# Substitutions in a nanobody designed against a TonB family protein

## The starting design

The starting design was a 114-residue nanobody (VHH) modelled against a TonB family protein from Alteromonadales. The structures and binding outcomes described here are predictions, with no experimental measurements behind them.

Target sequence: MKHLALILLGFALVGCKSTPEKFLSTSAVKIEQAELSKYWLQKDDEFSFEISTRKTPTKNGTVFLNYLIDSNGEIFDAKIMNSTPNHSWDKFALKALENTKYINAESNPNKTPVIVTTKIDFEAK

Starting nanobody sequence: QVQLVESGGGLVQAEGSLRLSCLVSGDYVFANFMGWYRQAPGKQREFVARIGQFGGIKYADSVRGRFTISKDNSKKTLYLQMGSLQPEDTAVYYCRLTGSRVYWGQGTQVTVSS

Folding the sequences together gives this model.
């Protein structure tokens, strides 16, 4: 009884209020998108990010995102740098980034945090 | 639905080159990953290369330095430039797209003769 109640309480507290804190093992390095895979890789998985097709913009779009990948592979300080057309895809780009997890590349064993601007392209129906 | 059609396979001599193409058609908004896998006779399908939605590229160790993955969004086409081909590269090559679900192409045969 007591051990079961403690476990349930622990899960509830973690599930409701867990927010990761930024962790930098060293000063973050500004990198170009082409170098991202030397430092951090999107985690391999079968997961897909779903976008509701009922409310997507009607023209193709491109969003440039600037963000920090910390030493745990968590994303912080995301901001839109450029977005065409007319910021129509911004919410979808931020949601795609929110659902992204990184793991350090073999060439980055010290888990160096990075700041990068990446491009994401969207294709309208 | 999404369809993937590979092309560019064929017979080539060792040390030769081929460029594979994967044309993507159908209803998708973006791809989480686009990539190439291969399956040799009697073996399991294995990873070759992929591009993530944020441009990160990963290669299998066996092809790093010899193969180059790229994409052209305006043509809805994923490419695999294969150089310094060896008989061990002989396989059916499959295009893969991960979006709302995982999609596979039919595959294109690559045969490298010695």
């Amino acid at each position: 009884m007591k051990h079961l109640a403690l476990i349930l309480l622990g899960f509830a507290l973690v599930g409701c209020k867990s927010t990761p804190e930024k962790f930098l093992s060293t000063s973050a390095v500004k990198i170009e998108q082409a170098e991202l895979s030397k430092y951090w890789l999107q985690k391999d998985d079968e997961f897909s990010f779903e976008i509701s097709t009922r409310k997507t913009p009607t023209k193709n779009g491109t969003v440039f995102l600037n963000y920090l990948i910390d030493s745990n592979g968590e994303i912080f300080d995301a901001k839109i740098m450029n977005s065409t057309p007319n910021h129509s895809w911004d919410k979808f780009a931020l949601k795609a980034l929110e659902n992204t997890k990184y793991i350090n590349a073999e060439s980055n064993p010290n888990k160096t945090p990075v700041i990068v601007t990446t491009k994401i392209d969207f294709e309208a129906k | 639905q999404v369809q993937l059609v590979e092309s560019g396979g064929g017979l080539v001599q060792a040390e030769g080159s081929l460029r594979l193409s994967c044309l993507v058609s159908g209803d998708y908004v973006f791809a989480n990953f686009m990539g190439w896998y291969r399956q040799a006779p009697g073996k399991q399908r294995e990873f070759v290369a992929r591009i993530g939605q944020f441009g990160g590229i990963k290669y299998a160790d066996s092809v790093r330095g010899r193969f180059t993955i790229s994409k052209d969004n305006s043509k809805k086409t994923l490419y695999l430039q294969m150089g310094s081909l060896q008989p061990e590269d002989t396989a059916v090559y499959y295009c893969r797209l991960t979006g709302s679900r995982v999609y596979w192409g039919q595959g294109t045969q690559v045969t490298v003769s010695s």

Residues are numbered sequentially along each chain, without an antibody numbering scheme.

In CDR1, V29 and F30 covered a hydrophobic patch formed by target F49, I51, W89 and F122. In CDR2, F54 lay among target A96, L97, T100, T118 and I120, where a helix and a strand met. Polar contacts surrounded these nonpolar ones. Nanobody R50 and Q53 hydrogen-bonded to target Q42, N32 and G99 to the target loop at F47 and S48, and framework N73 to target D121.

Each variant was built on and compared with the reference, the best design up to that point. Substitutions always refer to the nanobody.

## Y28G

Y28G was predicted to be detrimental. This CDR1 tyrosine had only grazed target E123, yet the glycine variant could not be placed with confidence. So slight a contact hardly explained the result, and glycine may instead have made the loop too flexible.

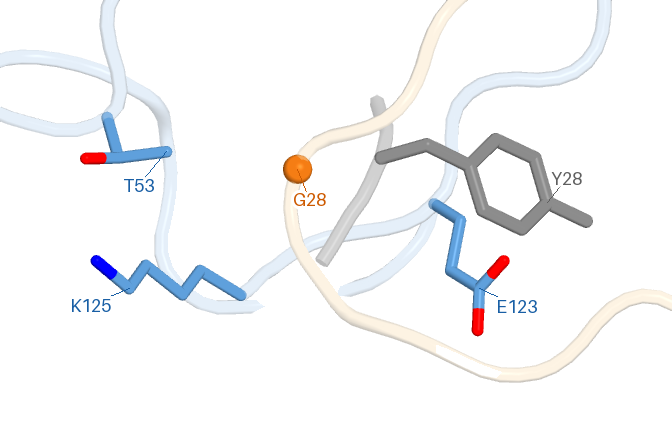
Y28G near target T53, E123 and K125, with the old side chain in gray, the new one in orange and target residues in blue. In every panel, a dashed line is a polar contact in that particular model; the discussion ignores those that don't recur across predictions.

## V102A

V102A seemed not to matter for predicted binding, and the reference was kept. The CDR3 valine had brushed target E46, and alanine made no consistent contact, suggesting a peripheral position.

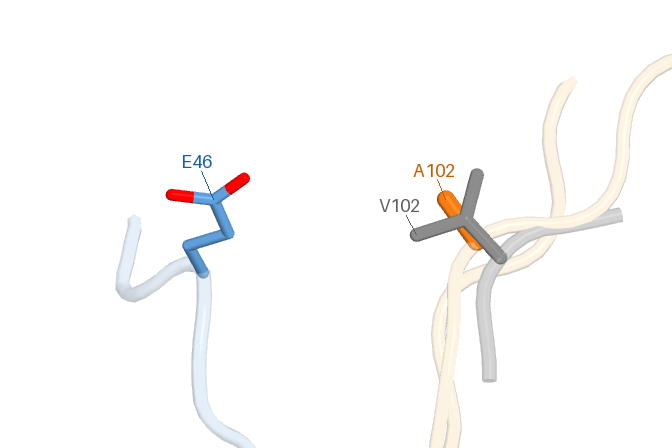
V102A beside target E46.

## G52A+Q53K

The G52A+Q53K variant outperformed the reference in predicted binding and replaced it. In CDR2, alanine packed against target Q42, which glycine had scarcely reached. Q53 had touched target I120 and bonded to Q42 through its backbone. K53 instead packed against Q42 and T100 and hydrogen-bonded to T100 and the A96 backbone.

Nearby, nanobody N32 gained a hydrogen bond to target Q42, and F54 exchanged target T100 for L65. The added methyl group and the long, amine-tipped lysine plausibly filled this region better, but their contributions were not separated.

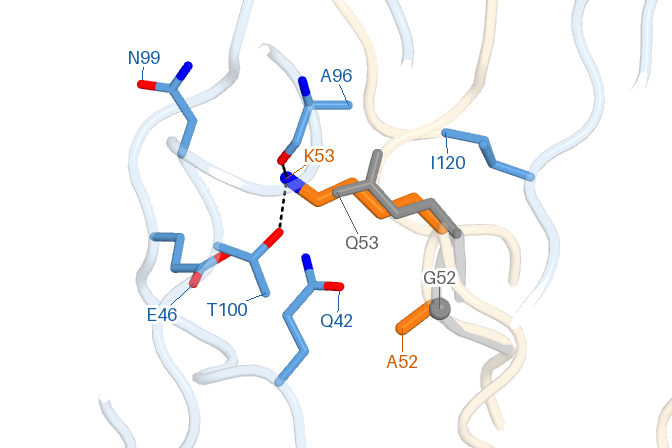
G52A+Q53K among target Q42, A96, T100 and I120.

## F54R+T98R

F54R+T98R was predicted to be strongly detrimental. Nanobody F54 had been nested among target L65, A96, L97, T118 and I120, with its backbone bonded to Q33, whereas T98 in CDR3 had only skimmed target S48. No reliable binding pose emerged. A charge in the largely nonpolar pocket was the likelier cause, although this pair alone could not establish that.

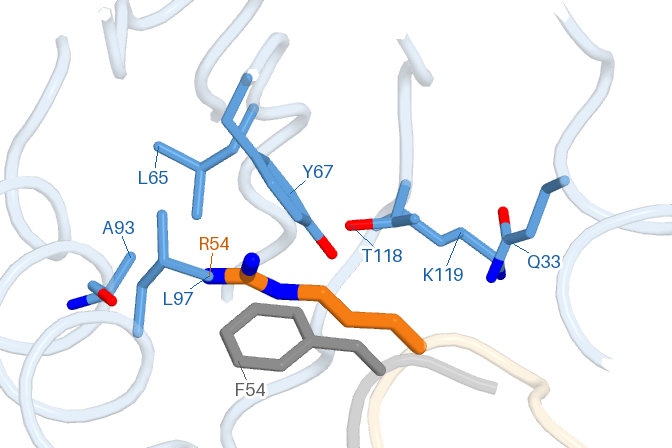
F54R, overlaid on the earlier design's pose, near target Q33, L65, L97 and T118.

## F30R+F54L

F30R+F54L appeared to hurt predicted binding severely, and the pose became uncertain. Nanobody F30 had contacted target F49, I51, A96, I120 and F122. Arginine introduced a charge at that patch while leucine reduced the bulk available for the CDR2 pocket. Either could have been responsible.

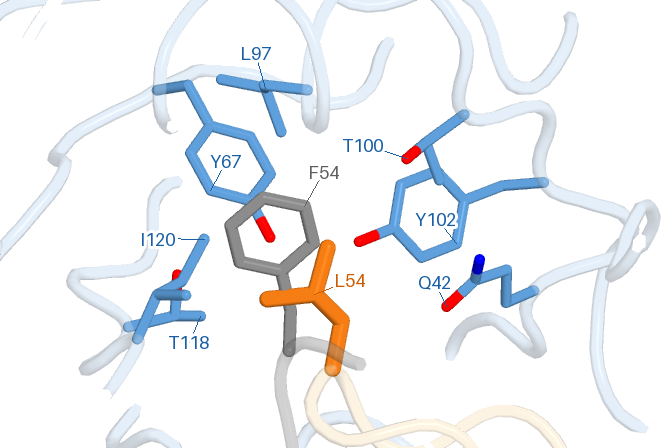
F54L near target Y67, L97, T118 and I120.

## N32Y+F54W

The N32Y+F54W variant underperformed the reference in predicted binding and had no dependable pose. Tyrosine replaced the small CDR1 amide that had bonded to target Q42, and tryptophan enlarged the ring in the pocket. Crowding at either site was plausible.

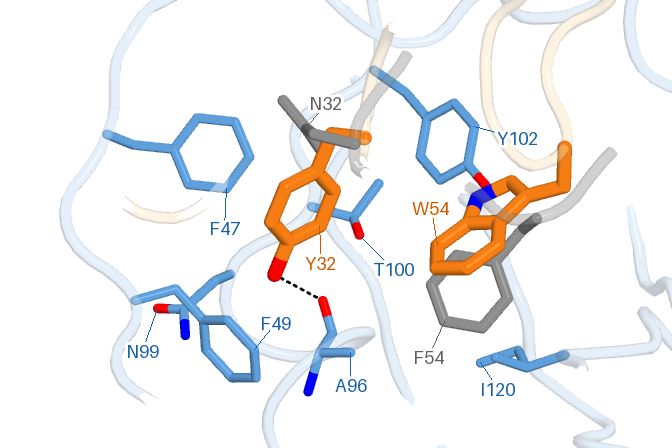
N32Y+F54W near target F47, F49, A96, T100 and I120.

## G99S

The prediction for G99S was unfavorable. The backbone of this CDR3 glycine had hydrogen-bonded to target S48, and the serine variant could not be positioned reliably. The close approach may have required glycine's flexibility or its lack of a side chain.

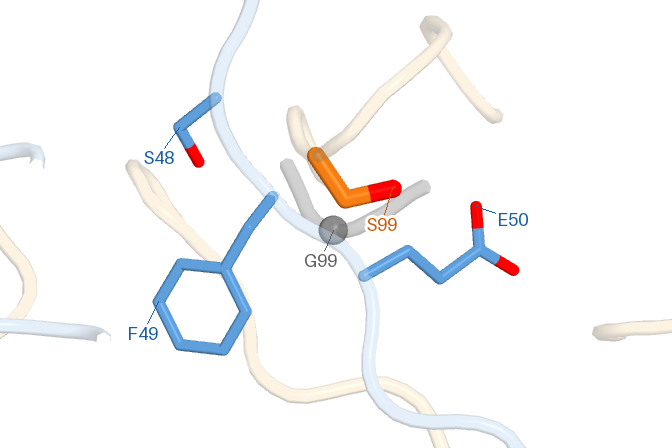
G99S beside target S48, F49 and E50.

## Y28H+F54L

Y28H+F54L appeared to weaken predicted binding greatly, leaving the pose unresolved. Histidine altered the marginal contact with target E123, and leucine again replaced the pocket phenylalanine. The large loss in both leucine variants cast suspicion on F54L, but neither isolated it, and position 28 had also proved sensitive.

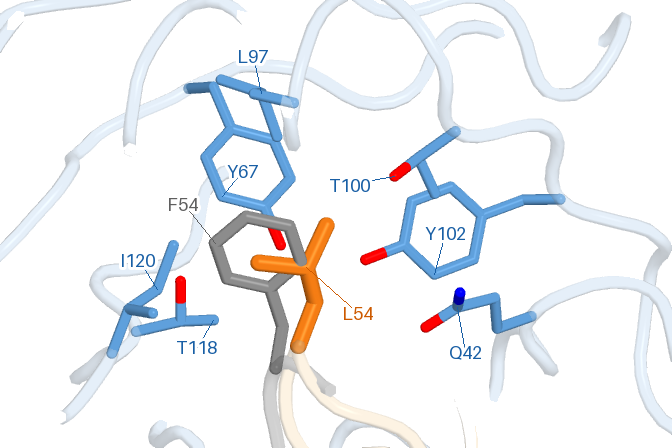
F54L with target Q42, L97, T100 and I120.

## F54M

The F54M variant fell below the reference in predicted binding and yielded no trustworthy pose. Methionine is hydrophobic, but flexible and without a flat face. This single substitution suggested that the pocket around target L97 and I120 required phenylalanine's shape as well as its nonpolar character.

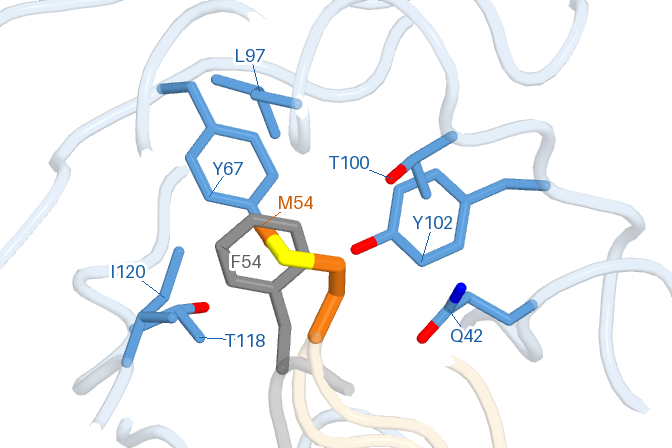
F54M near target Y67, L97, Y102 and I120.

## F30L

F30L was predicted to be beneficial and was carried into the reference. Leucine retained the packing against target F49, I51, I120 and F122 and gave up the contact with A96. The contacts alone did not explain the gain, though a smaller, branched side chain may have fitted the patch with less strain.

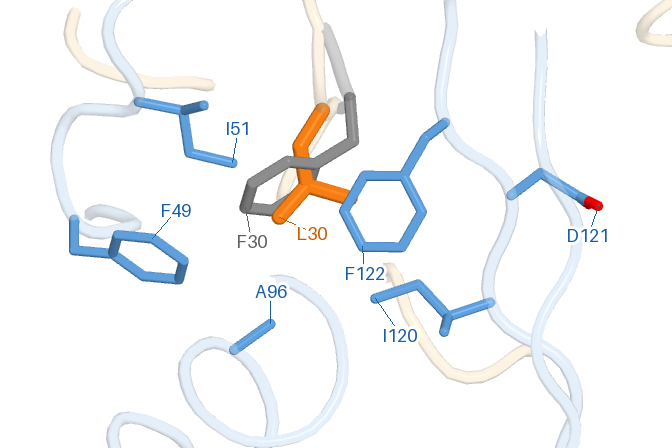
F30L against target F49, I51, I120 and F122.

## V29A

V29A seemed to damage predicted binding badly. The CDR1 valine had packed against target I51 and W89 and formed a backbone-to-backbone hydrogen bond with E123. Alanine kept only the W89 contact.

The effects spread: nanobody L30 lost target I120, and K53 lost Q42 and its bond to A96. New backbone bonds, from nanobody F54 to target Q42 and Y102 and from G55 to Q42, did not compensate. Valine probably helped seat the whole loop.

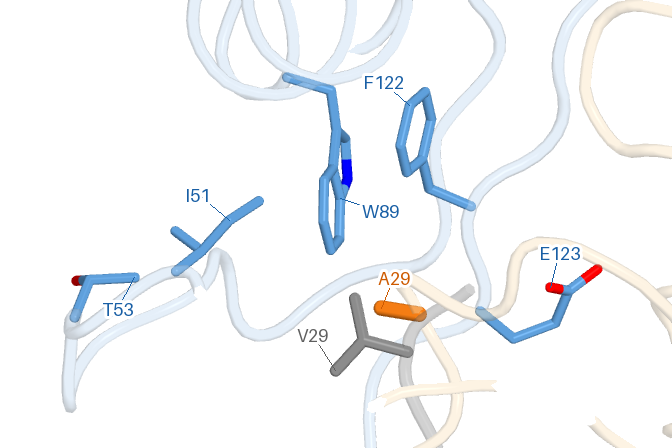
V29A near target I51, W89, F122 and E123.

## F33H+I57F

The F33H+I57F variant matched the reference in predicted binding and was not adopted. In CDR1, histidine kept the packing on target Q42, lost that on D44 and bonded to the K43 backbone. In CDR2, phenylalanine lost isoleucine's backbone bond to target S37 and only grazed S37 and L41.

The pose shifted, separating nanobody K53 from target Q42 and A96 and breaking a salt bridge between nanobody K58 and target D44. Gains and losses may have cancelled.

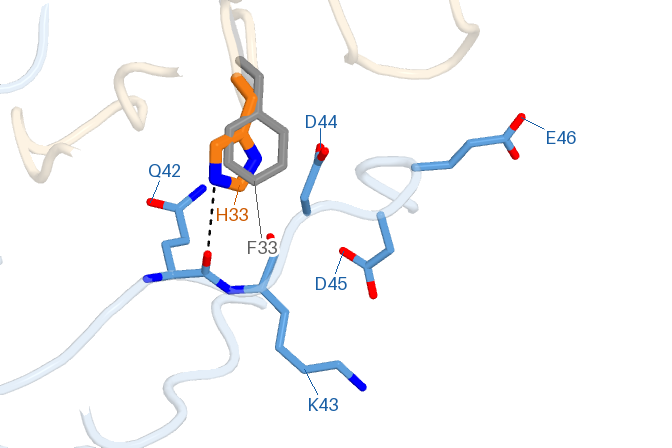
F33H beside target Q42, K43 and D44.

## N32L+I57T

N32L+I57T was predicted to be highly detrimental, and no convincing pose was found. Nanobody N32 had rested on target S48 and hydrogen-bonded to Q42 and the E46 backbone, which a leucine side chain cannot do. Threonine simultaneously shortened the residue next to target S37, so the cause was not isolated.

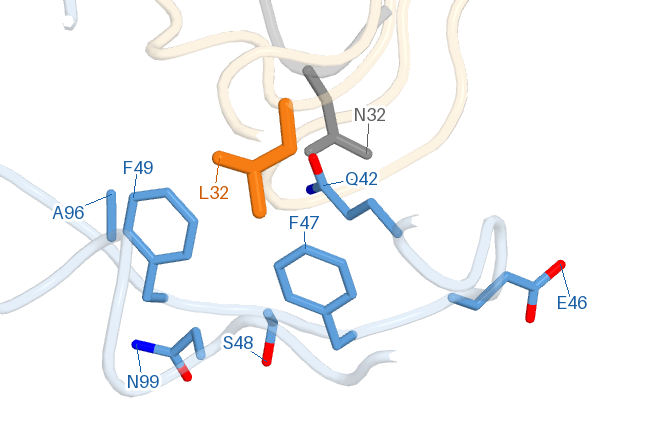
N32L near target Q42, E46, F47 and S48.

## T98K

T98K appeared to make little difference to predicted binding and was not retained. Threonine had packed on target F47, whereas lysine lay against E46 and bonded to its backbone. Nanobody F54 gained contacts with target Q42 and T100, but the bonds from N32 to Q42 and from K53 to A96 disappeared. This acidic loop seemed to accommodate a positive charge without rewarding it.

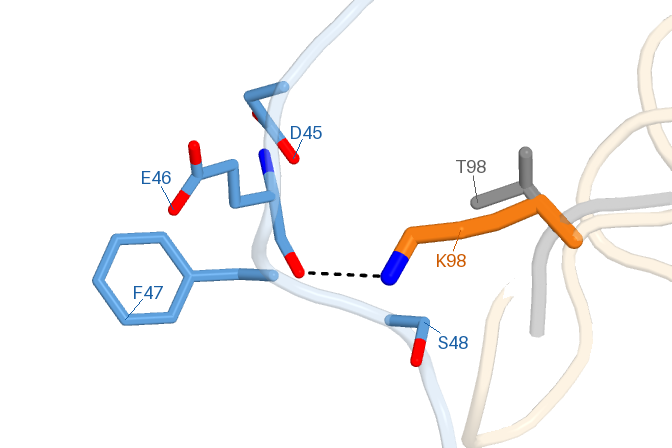
T98K beside target D45, E46, F47 and S48.

## F54R

The F54R variant fell far short of the reference in predicted binding, with no credible pose. Arginine at this position was therefore enough for a large loss without T98R. The likely reason was the cost of burying a charged group among target L65, L97 and I120 while giving up the ring's packing.

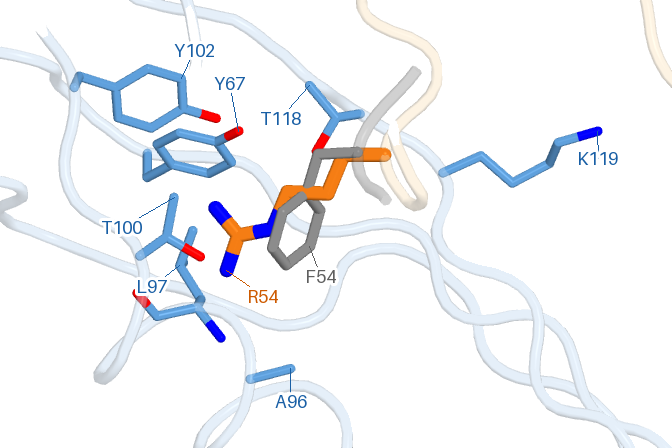
F54R, superimposed on the earlier design's pose, near target Y67, A96, L97 and T118.

## G55S+R96Y

G55S+R96Y was predicted to be inconsequential, and the reference stood. In CDR2, serine turned glycine's faint contacts into packing on target Q33 and a hydrogen bond to the K119 backbone. Position 96 in CDR3 made no lasting contact with either side chain.

Nanobody D27 gained target K125 and F54 gained T100, but F54 lost Q33 and T118, and K53 lost its bond to A96. The new contacts apparently just replaced old ones.

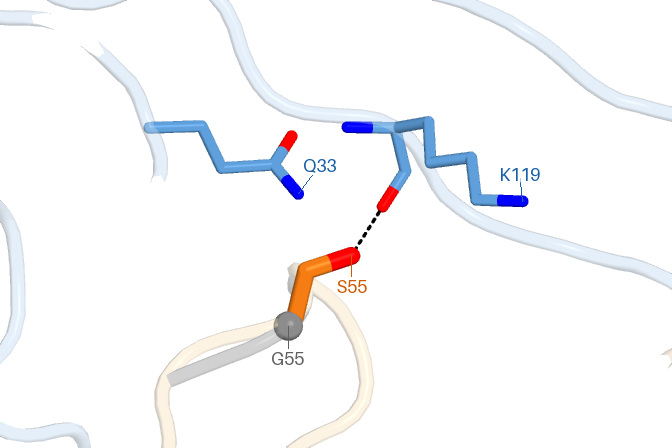
G55S near target Q33 and K119.

## I57T+K58R

I57T+K58R seemed to hurt predicted binding. In CDR2, threonine preserved the backbone bond to target S37, while arginine lost lysine's salt bridge with D44 and found no stable partner. These contacts did not establish whether the smaller, more polar residue at 57 or the bulkier cation at 58 was responsible.

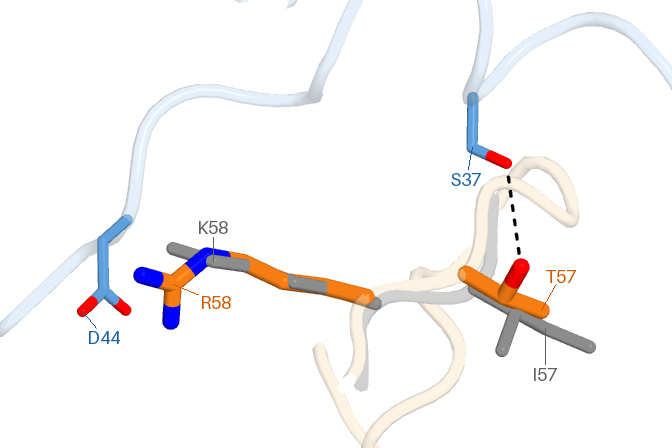
I57T+K58R near target S37 and D44.

## V29K

The V29K variant lagged far behind the reference in predicted binding and could not be placed reliably. A long, charged side chain replaced the valine that had fitted against target I51 and W89. Together with V29A, this suggested a need for a compact hydrophobic residue larger than alanine.

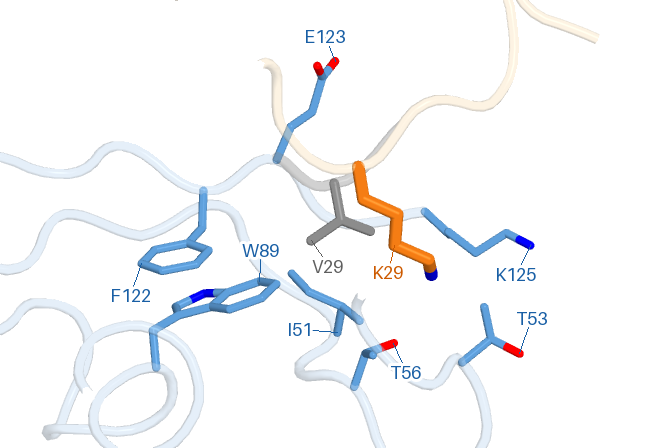
V29K near target I51, W89, F122 and E123.

## K58E

K58E was predicted to be strongly beneficial and became the reference. The charge reversal removed the salt bridge with target D44, and glutamate packed against L41 instead. Nanobody N32 gained a backbone bond to target Q42, while R50 and K53 lost their bonds to the backbones of Q42 and A96, respectively.

In the resulting model, nanobody R50 formed a salt bridge with target D44. Removing a nearby positive charge may have favored that pairing, though the contacts did not fully explain so large a gain. The lysine salt bridge was evidently dispensable.

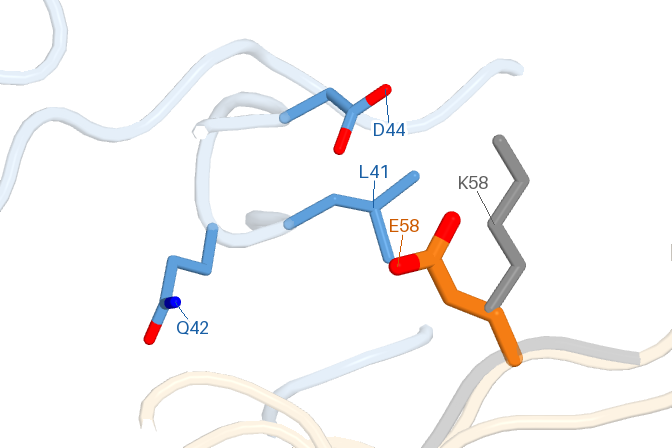
K58E near target L41, Q42 and D44.

## The final design

The best design combined F30L+G52A+Q53K+K58E. Its predicted binding was far better than that of the starting design, and its interface was modelled with confidence.

Final nanobody sequence: QVQLVESGGGLVQAEGSLRLSCLVSGDYVLANFMGWYRQAPGKQREFVARIAKFGGIEYADSVRGRFTISKDNSKKTLYLQMGSLQPEDTAVYYCRLTGSRVYWGQGTQVTVSS

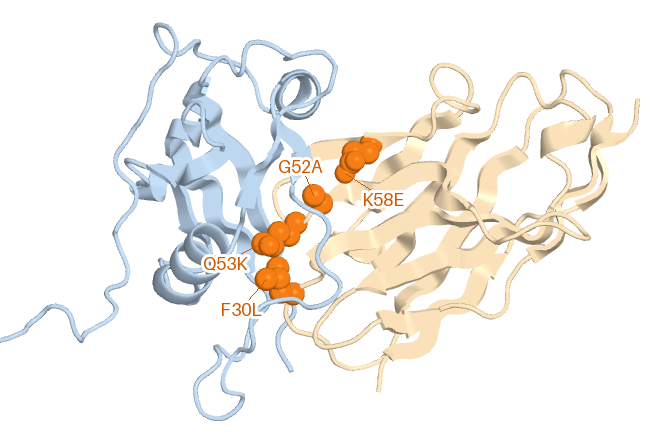
The final complex, with the target in pale blue, the nanobody in pale orange and side chains differing from the start as orange spheres.

## What the predictions favor against this target

The predictions favored closely fitted hydrophobic side chains at the core. Nanobody position 54 was best served by phenylalanine, in the pocket of target L65, A96, L97, T118 and I120. Position 29 favored valine against target I51 and W89, and position 30 preferred leucine to phenylalanine against F49, I120 and F122.

Around this core, the favored nanobody carried asparagine at 32 to bond with target Q42 and the adjoining loop, and glycine at 99 beside S48. Alanine at 52 and lysine at 53 helped as a pair near target Q42 and T100. Glutamate was preferred at 58, with nanobody R50 pairing with target D44. Framework K71 and K76 formed salt bridges with target D121 and E123, although their importance was untested.

The predictions argued against a positive charge at nanobody positions 29 or 54, against shrinking V29 or replacing F54, and against Y28G and G99S. Variants that changed N32 also fared worse, though always alongside another substitution. New contacts from positions 33, 55 and 98 brought no net gain, so fit at the core appeared to matter more than additional hydrogen bonds at the rim.